The target is an energy transducer TonB from an Alphaproteobacterium, a member of the protein family that passes inner-membrane energy to outer-membrane transporters. The sequence used may be one domain of it.

Target sequence: AQQAAQASAPAAPTARRGAADGLDVSAPPGASRNYAAKVRSWLYAHKIYPRRARMRHEEGRVQVRFVIDRAGVLIEGVIIQGSGNGALDEEAAAMMRRASPFPKAPGDVPGERIEFVAPIEFILPV

The binder is a nanobody, a single antibody domain that makes contact mostly through three loops, CDR1 to CDR3. Residues are numbered sequentially along each chain.

Starting nanobody: QVQLQESGGGVVGPGGSLRLACAFSGRTSSIDILAWFRQTPGEERDFVAAILWDGDRTSYGDFVEGRFTITRDNAKNTVNLQMNFLKPEDTADYYCAAVFYLDTDEFYFYWGQGTQVTVSS

In the starting model, the nanobody sits against target helices that include Ala37, Lys38, Ser41, Trp42 and Ala45. Its CDR1 residue Ile33 meets Ser41 and Trp42. In CDR2, Leu52 rests among Lys38, Trp42 and Pro103, while Asp54 forms a salt bridge with Lys38. In CDR3, Phe107 reaches Arg17, Gly18 and Tyr44, and Phe109 lies on Ala45. Framework residues Glu43 and Glu44 pair with the target's Arg51 and Arg54.

Every structure and every binding outcome below comes from a structure prediction model, not from a lab measurement. Each candidate is compared with the running best, which at first is the starting design.

### Candidate 1: T104D

Binder residue Thr104, in CDR3, makes only faint contact with the target's Arg33. What happens when a small polar side chain becomes a negatively charged one near that arginine?

Prediction: binding is essentially unchanged, and the running best stays as it was. Asp104 makes no steady contact with the target. The added charge probably finds no stable partner, so it has little to contribute.

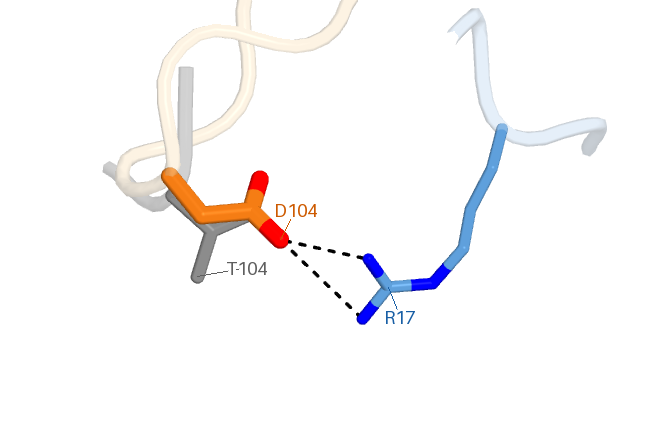
T104D, with the old binder laid onto the new pose: the old side chain is gray, the new one orange, and the target's Arg17 blue. Throughout, dashed lines are the polar contacts of just the one model drawn; the discussion ignores those that don't recur across predictions.

### Candidate 2: D105W

Next door in CDR3, Asp105 lies loosely near the target's Gly18, Ala19 and Arg33. Would a large aromatic side chain make more of this spot?

Prediction: the mutation is predicted to impair binding, so Asp105 stays. The model can't settle on a placement for Trp105. Its bulk may simply be hard to accommodate here.

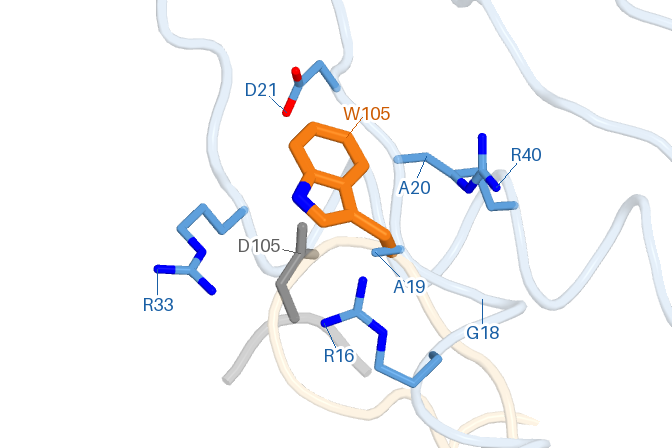
D105W, with the variant laid onto the earlier design's pose, near the target's Arg16, Gly18, Ala19, Ala20, Asp21, Arg33 and Arg40.

### Candidate 3: D32L

Asp32, in CDR1, has no steady contact with the target. Does a greasy side chain do better than a charged one?

Prediction: D32L is predicted to improve binding and becomes the running best. Leu32 now lies against the target's Ala37. The pose also shifts: Phe107 gains contact with Arg40 and Ser41, while Asp56 leaves Lys104. A likely reason is that leucine offers a nonpolar surface to a nonpolar neighbor, though the shift may matter too.

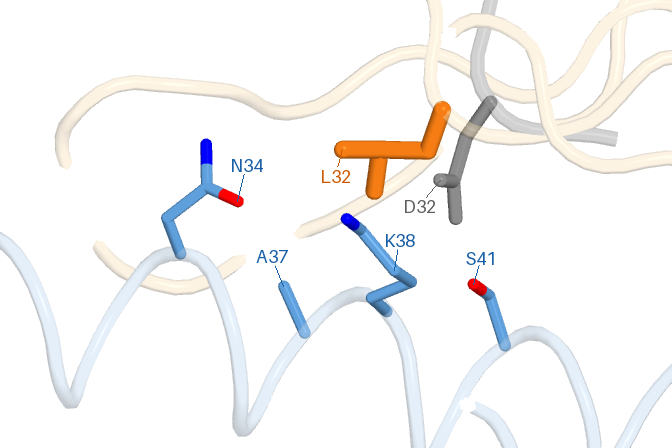
D32L, with the target's Asn34, Ala37, Lys38 and Ser41.

### Candidate 4: R57Q

Arg57, in CDR2, touches the target's Trp42 and Pro101, and its side chain hydrogen-bonds to the backbone of Pro101 and Phe102. It also sits close to Lys104, which carries the same positive charge. What follows if the charge goes but a polar side chain remains?

Prediction: predicted affinity is higher, and R57Q joins D32L in the running best. The Gln57 side chain hydrogen-bonds to the backbone of Pro101, Phe102 and Lys104, and the pose shifts. Relief from the repulsion between like charges is a plausible cause.

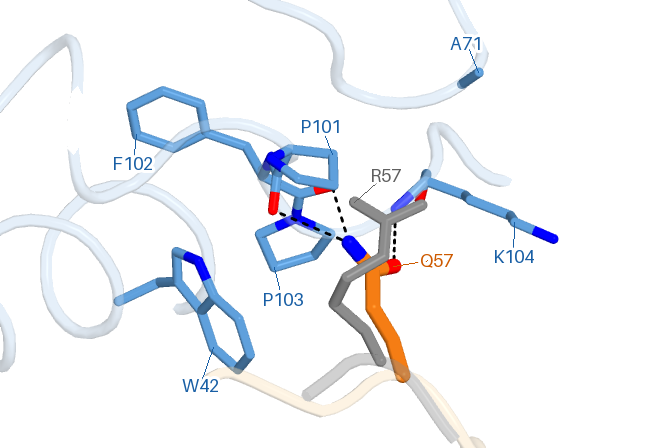
R57Q, with the target's Trp42, Ala71, Pro101, Phe102, Pro103 and Lys104.

### Candidate 5: F107A

Phe107, in CDR3, lies against the target's Arg40, Ser41 and Tyr44. How much depends on that aromatic ring?

Prediction: the mutation is predicted to diminish binding by a large margin, and Phe107 is kept. Ala107 has only weak contact with Arg16, Ala19 and Ser41, in a shifted pose. Alanine is probably too small to replace the lost surface.

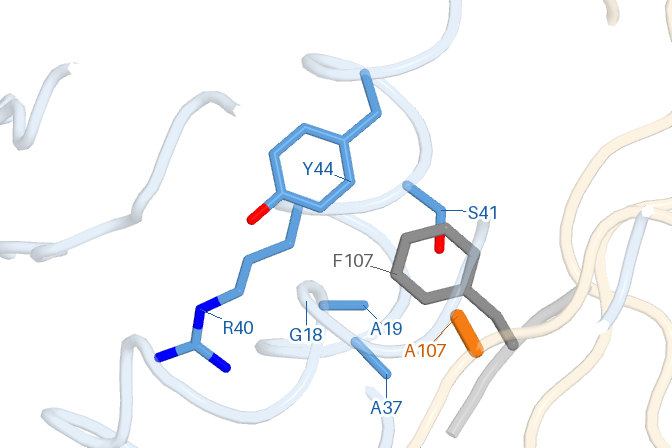
F107A, with the target's Gly18, Ala19, Ala37, Arg40, Ser41 and Tyr44.

### Candidate 6: F109Q

Phe109, also in CDR3, rests on the target's Tyr44 and Ala45. Can a polar side chain hold the same place?

Prediction: predicted affinity is lower, so the running best is unchanged. Gln109 stays near Tyr44, Ala45 and Lys47, but only loosely. The pose shifts, and Leu32 loses Ala37. Glutamine lacks the ring's nonpolar surface, which may explain the drop.

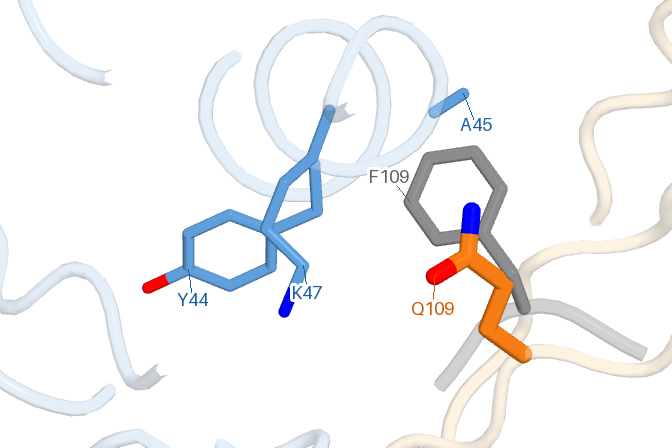
F109Q, with the old binder laid onto the new pose, near the target's Tyr44, Ala45 and Lys47.

### Candidate 7: L52F

Leu52, in CDR2, is in contact with the target's Lys38, Trp42 and Pro103. Is there room for an aromatic ring?

Prediction: L52F is predicted to impair binding severely, and Leu52 remains. The model finds no reliable position for Phe52. The larger ring may not fit where leucine does.

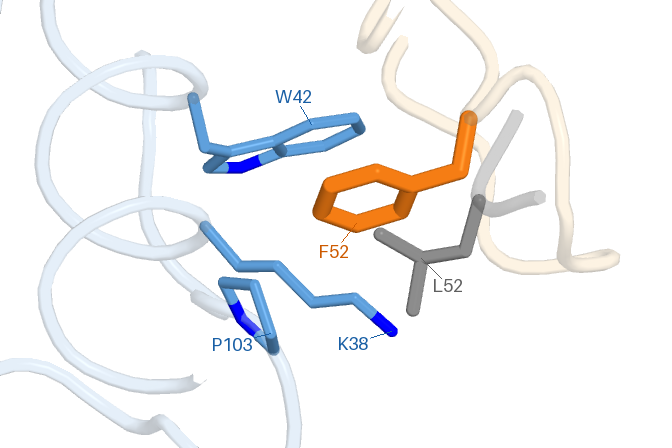
L52F, with the target's Lys38, Trp42 and Pro103.

### Candidate 8: I33H

Ile33, in CDR1, touches the target's Ser41 and Trp42. Could histidine keep those contacts and add hydrogen bonds?

Prediction: it does add them, yet the mutation is predicted to diminish binding, and Ile33 stays. The His33 side chain bonds to the backbone of Ser41 and Trp42 and to the Ser41 side chain, while still touching both residues. The contacts alone don't explain the loss; burying a more polar side chain may carry a cost.

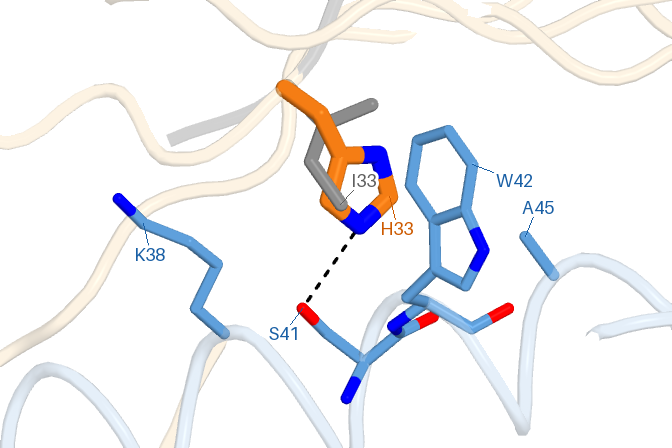
I33H, with the target's Lys38, Ser41, Trp42 and Ala45.

### Candidate 9: L52R

Back at Leu52, still beside the target's Lys38, Trp42 and Pro103, what does a long, positively charged side chain do?

Prediction: predicted affinity is much lower, and the mutation is dropped. Arg52 has no dependable placement in the model. Bringing positive charge toward Lys38 is probably unfavorable.

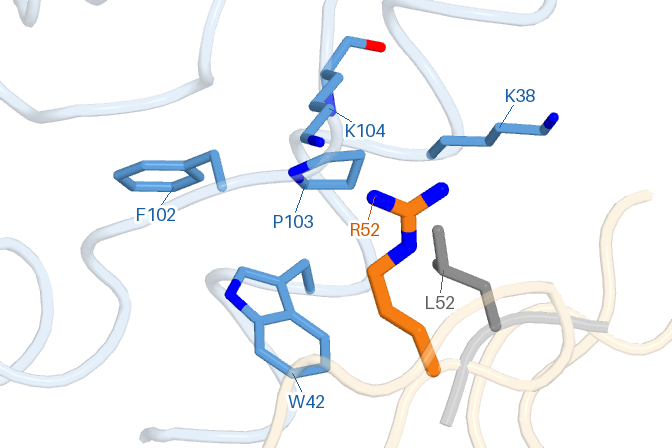
L52R, with the target's Lys38, Trp42, Phe102, Pro103 and Lys104.

### Candidate 10: F109I

Phe109 still covers the target's Tyr44 and Ala45. If a nonpolar side chain is what counts, will isoleucine serve?

Prediction: F109I is predicted to impair binding heavily, so Phe109 is retained. The pose shifts, leaving Ile109 with just a glancing contact to Gln3. Isoleucine is nonpolar but smaller and has no ring, which may be why it can't stand in.

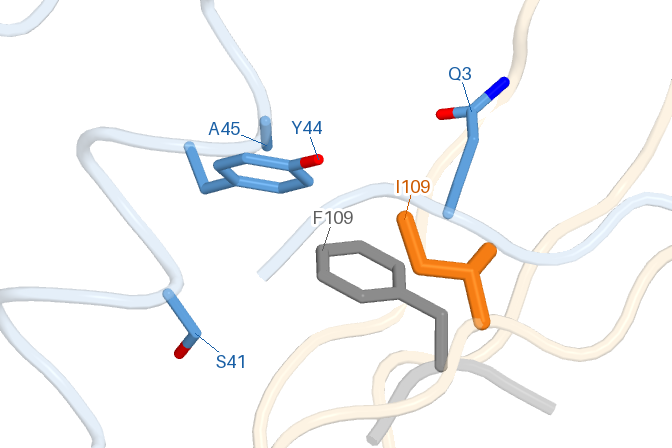
F109I, with the target's Gln3, Ser41, Tyr44 and Ala45.

### Candidate 11: I33L

Ile33 touches the target's Ser41 and Trp42. Leucine has the same atoms in a different branching pattern. Does so small a change register?

Prediction: it is predicted to boost binding, and I33L joins D32L and R57Q in the running best. Leu33 touches the same two residues. The pose shifts, and binder Asp105 loses a salt bridge with the target's Arg33. The listed contacts don't explain the gain.

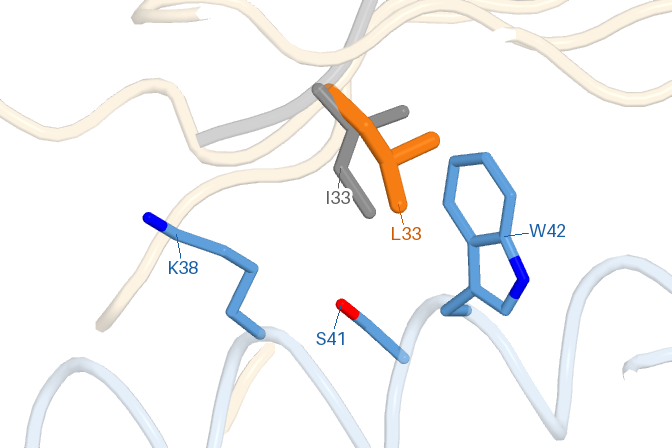
I33L, with the target's Lys38, Ser41 and Trp42.

### Candidate 12: F109Q

With Leu33 now in place, Phe109 still meets the target's Tyr44 and Ala45. Does glutamine fare differently in this new background?

Prediction: predicted affinity is far lower, and Phe109 stays. Gln109 moves away to faint contacts with Thr14, Ala15 and Arg16. Phe107 loses Ser41, and Glu43 loses its salt bridge with Arg54. Swapping a nonpolar ring for a polar chain again seems a poor exchange.

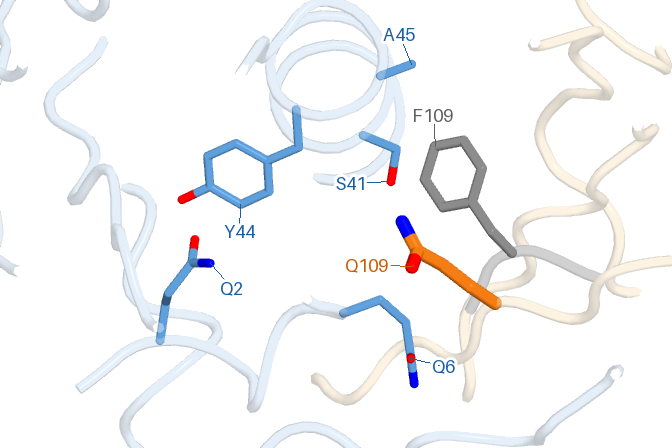
F109Q in the newer background, with the target's Gln2, Gln6, Ser41, Tyr44 and Ala45.

### Candidate 13: F107L

Phe107 now reaches the target's Gly18, Arg40, Ser41 and Tyr44. Is a nonpolar side chain without a ring enough?

Prediction: the mutation is predicted to impair binding, and the running best holds. Leu107 keeps Arg40, Ser41 and Tyr44 but not Gly18. The pose shifts, and Glu43 loses its salt bridge with Arg54. Leucine's smaller, non-aromatic surface may account for part of the loss.

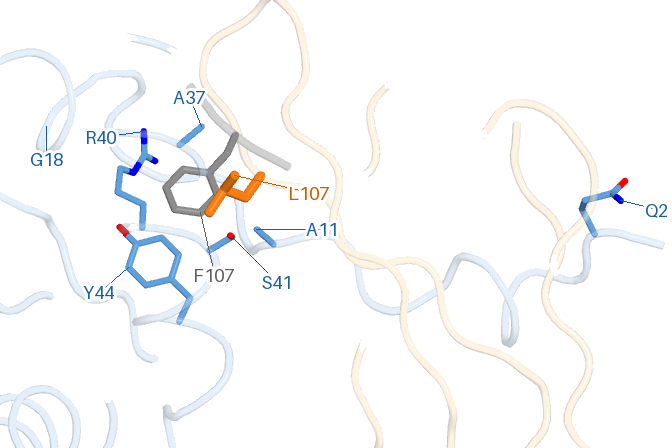
F107L, with the target's Gln2, Ala11, Gly18, Ala37, Arg40, Ser41 and Tyr44.

### Candidate 14: F107A

The same Phe107, with the same four target neighbors, is now cut back to alanine. Does the newer background tolerate it?

Prediction: predicted affinity is lower, so Phe107 remains. In a shifted pose, Ala107 only grazes Ala37 and Ser41. As before, the likeliest reason is lost side-chain surface.

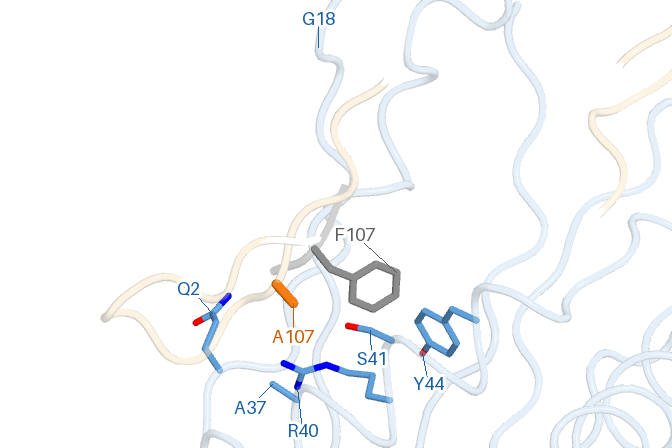
F107A in the newer background, with the target's Gln2, Gly18, Ala37, Arg40, Ser41 and Tyr44.

### Candidate 15: L33V

Leu33 touches the target's Ser41 and Trp42. What if it is trimmed to valine, still nonpolar but smaller?

Prediction: L33V is predicted to diminish binding, and Leu33 is kept. Val33 holds both contacts and adds Ala45, but the pose shifts and Leu32 trades Lys38 for Ser41. The smaller side chain may fill the site less well, though the contacts don't settle it.

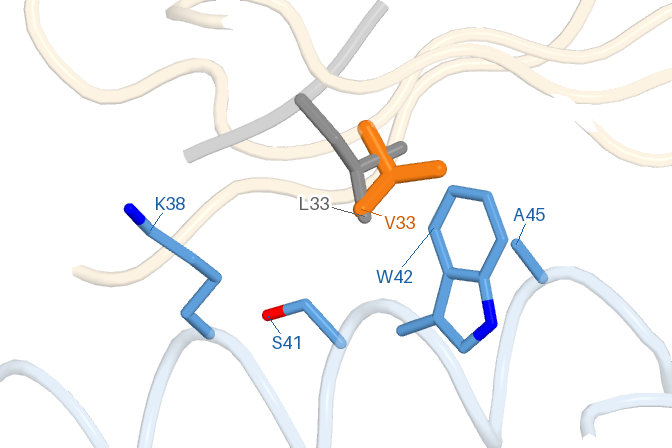
L33V, with the target's Lys38, Ser41, Trp42 and Ala45.

### The overall best

The overall best carries D32L, R57Q and I33L, and its predicted binding is far better than the starting design's.

Final nanobody: QVQLQESGGGVVGPGGSLRLACAFSGRTSSILLLAWFRQTPGEERDFVAAILWDGDQTSYGDFVEGRFTITRDNAKNTVNLQMNFLKPEDTADYYCAAVFYLDTDEFYFYWGQGTQVTVSS

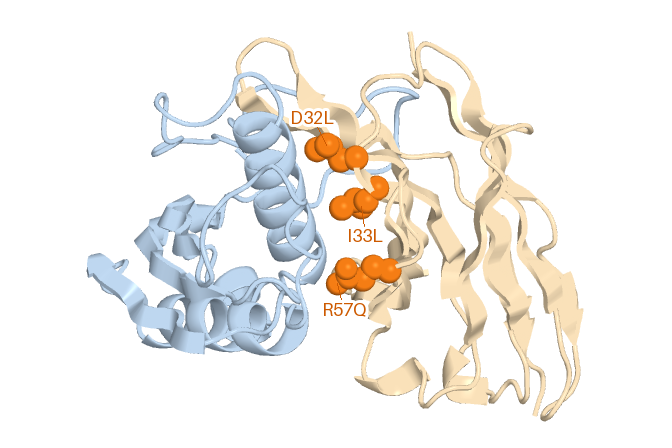
The whole final complex, with the target pale blue, the binder pale orange, and the side chains that differ from the start shown as orange spheres.

### What this target wants from a binder

The predictions favor a nonpolar core against the target's helices. At position 107, phenylalanine outranks leucine and alanine; at 109, it outranks glutamine and isoleucine. Both positions seem to want a full aromatic ring near Tyr44. Position 52 favors leucine beside Lys38, Trp42 and Pro103, and both larger replacements, phenylalanine and arginine, do much worse.

In CDR1, leucine is favored at 32 over aspartate, and at 33 over isoleucine and valine. Histidine at 33 also ranked below isoleucine, so extra hydrogen bonds there are no guarantee of a gain.

Near Lys104, position 57 favors a neutral side chain that can hydrogen-bond to the target's backbone; avoid positive charge. The final model also pairs binder Asp54 with Lys38, and Glu43 and Glu44 with Arg51 and Arg54. These acids suit a positively charged surface, but none was varied, so their importance is untested.

At the CDR3 tip, avoid tryptophan at 105, and expect little from a negative charge at 104. Most variants also shifted the pose, so the reasons given here remain inferences.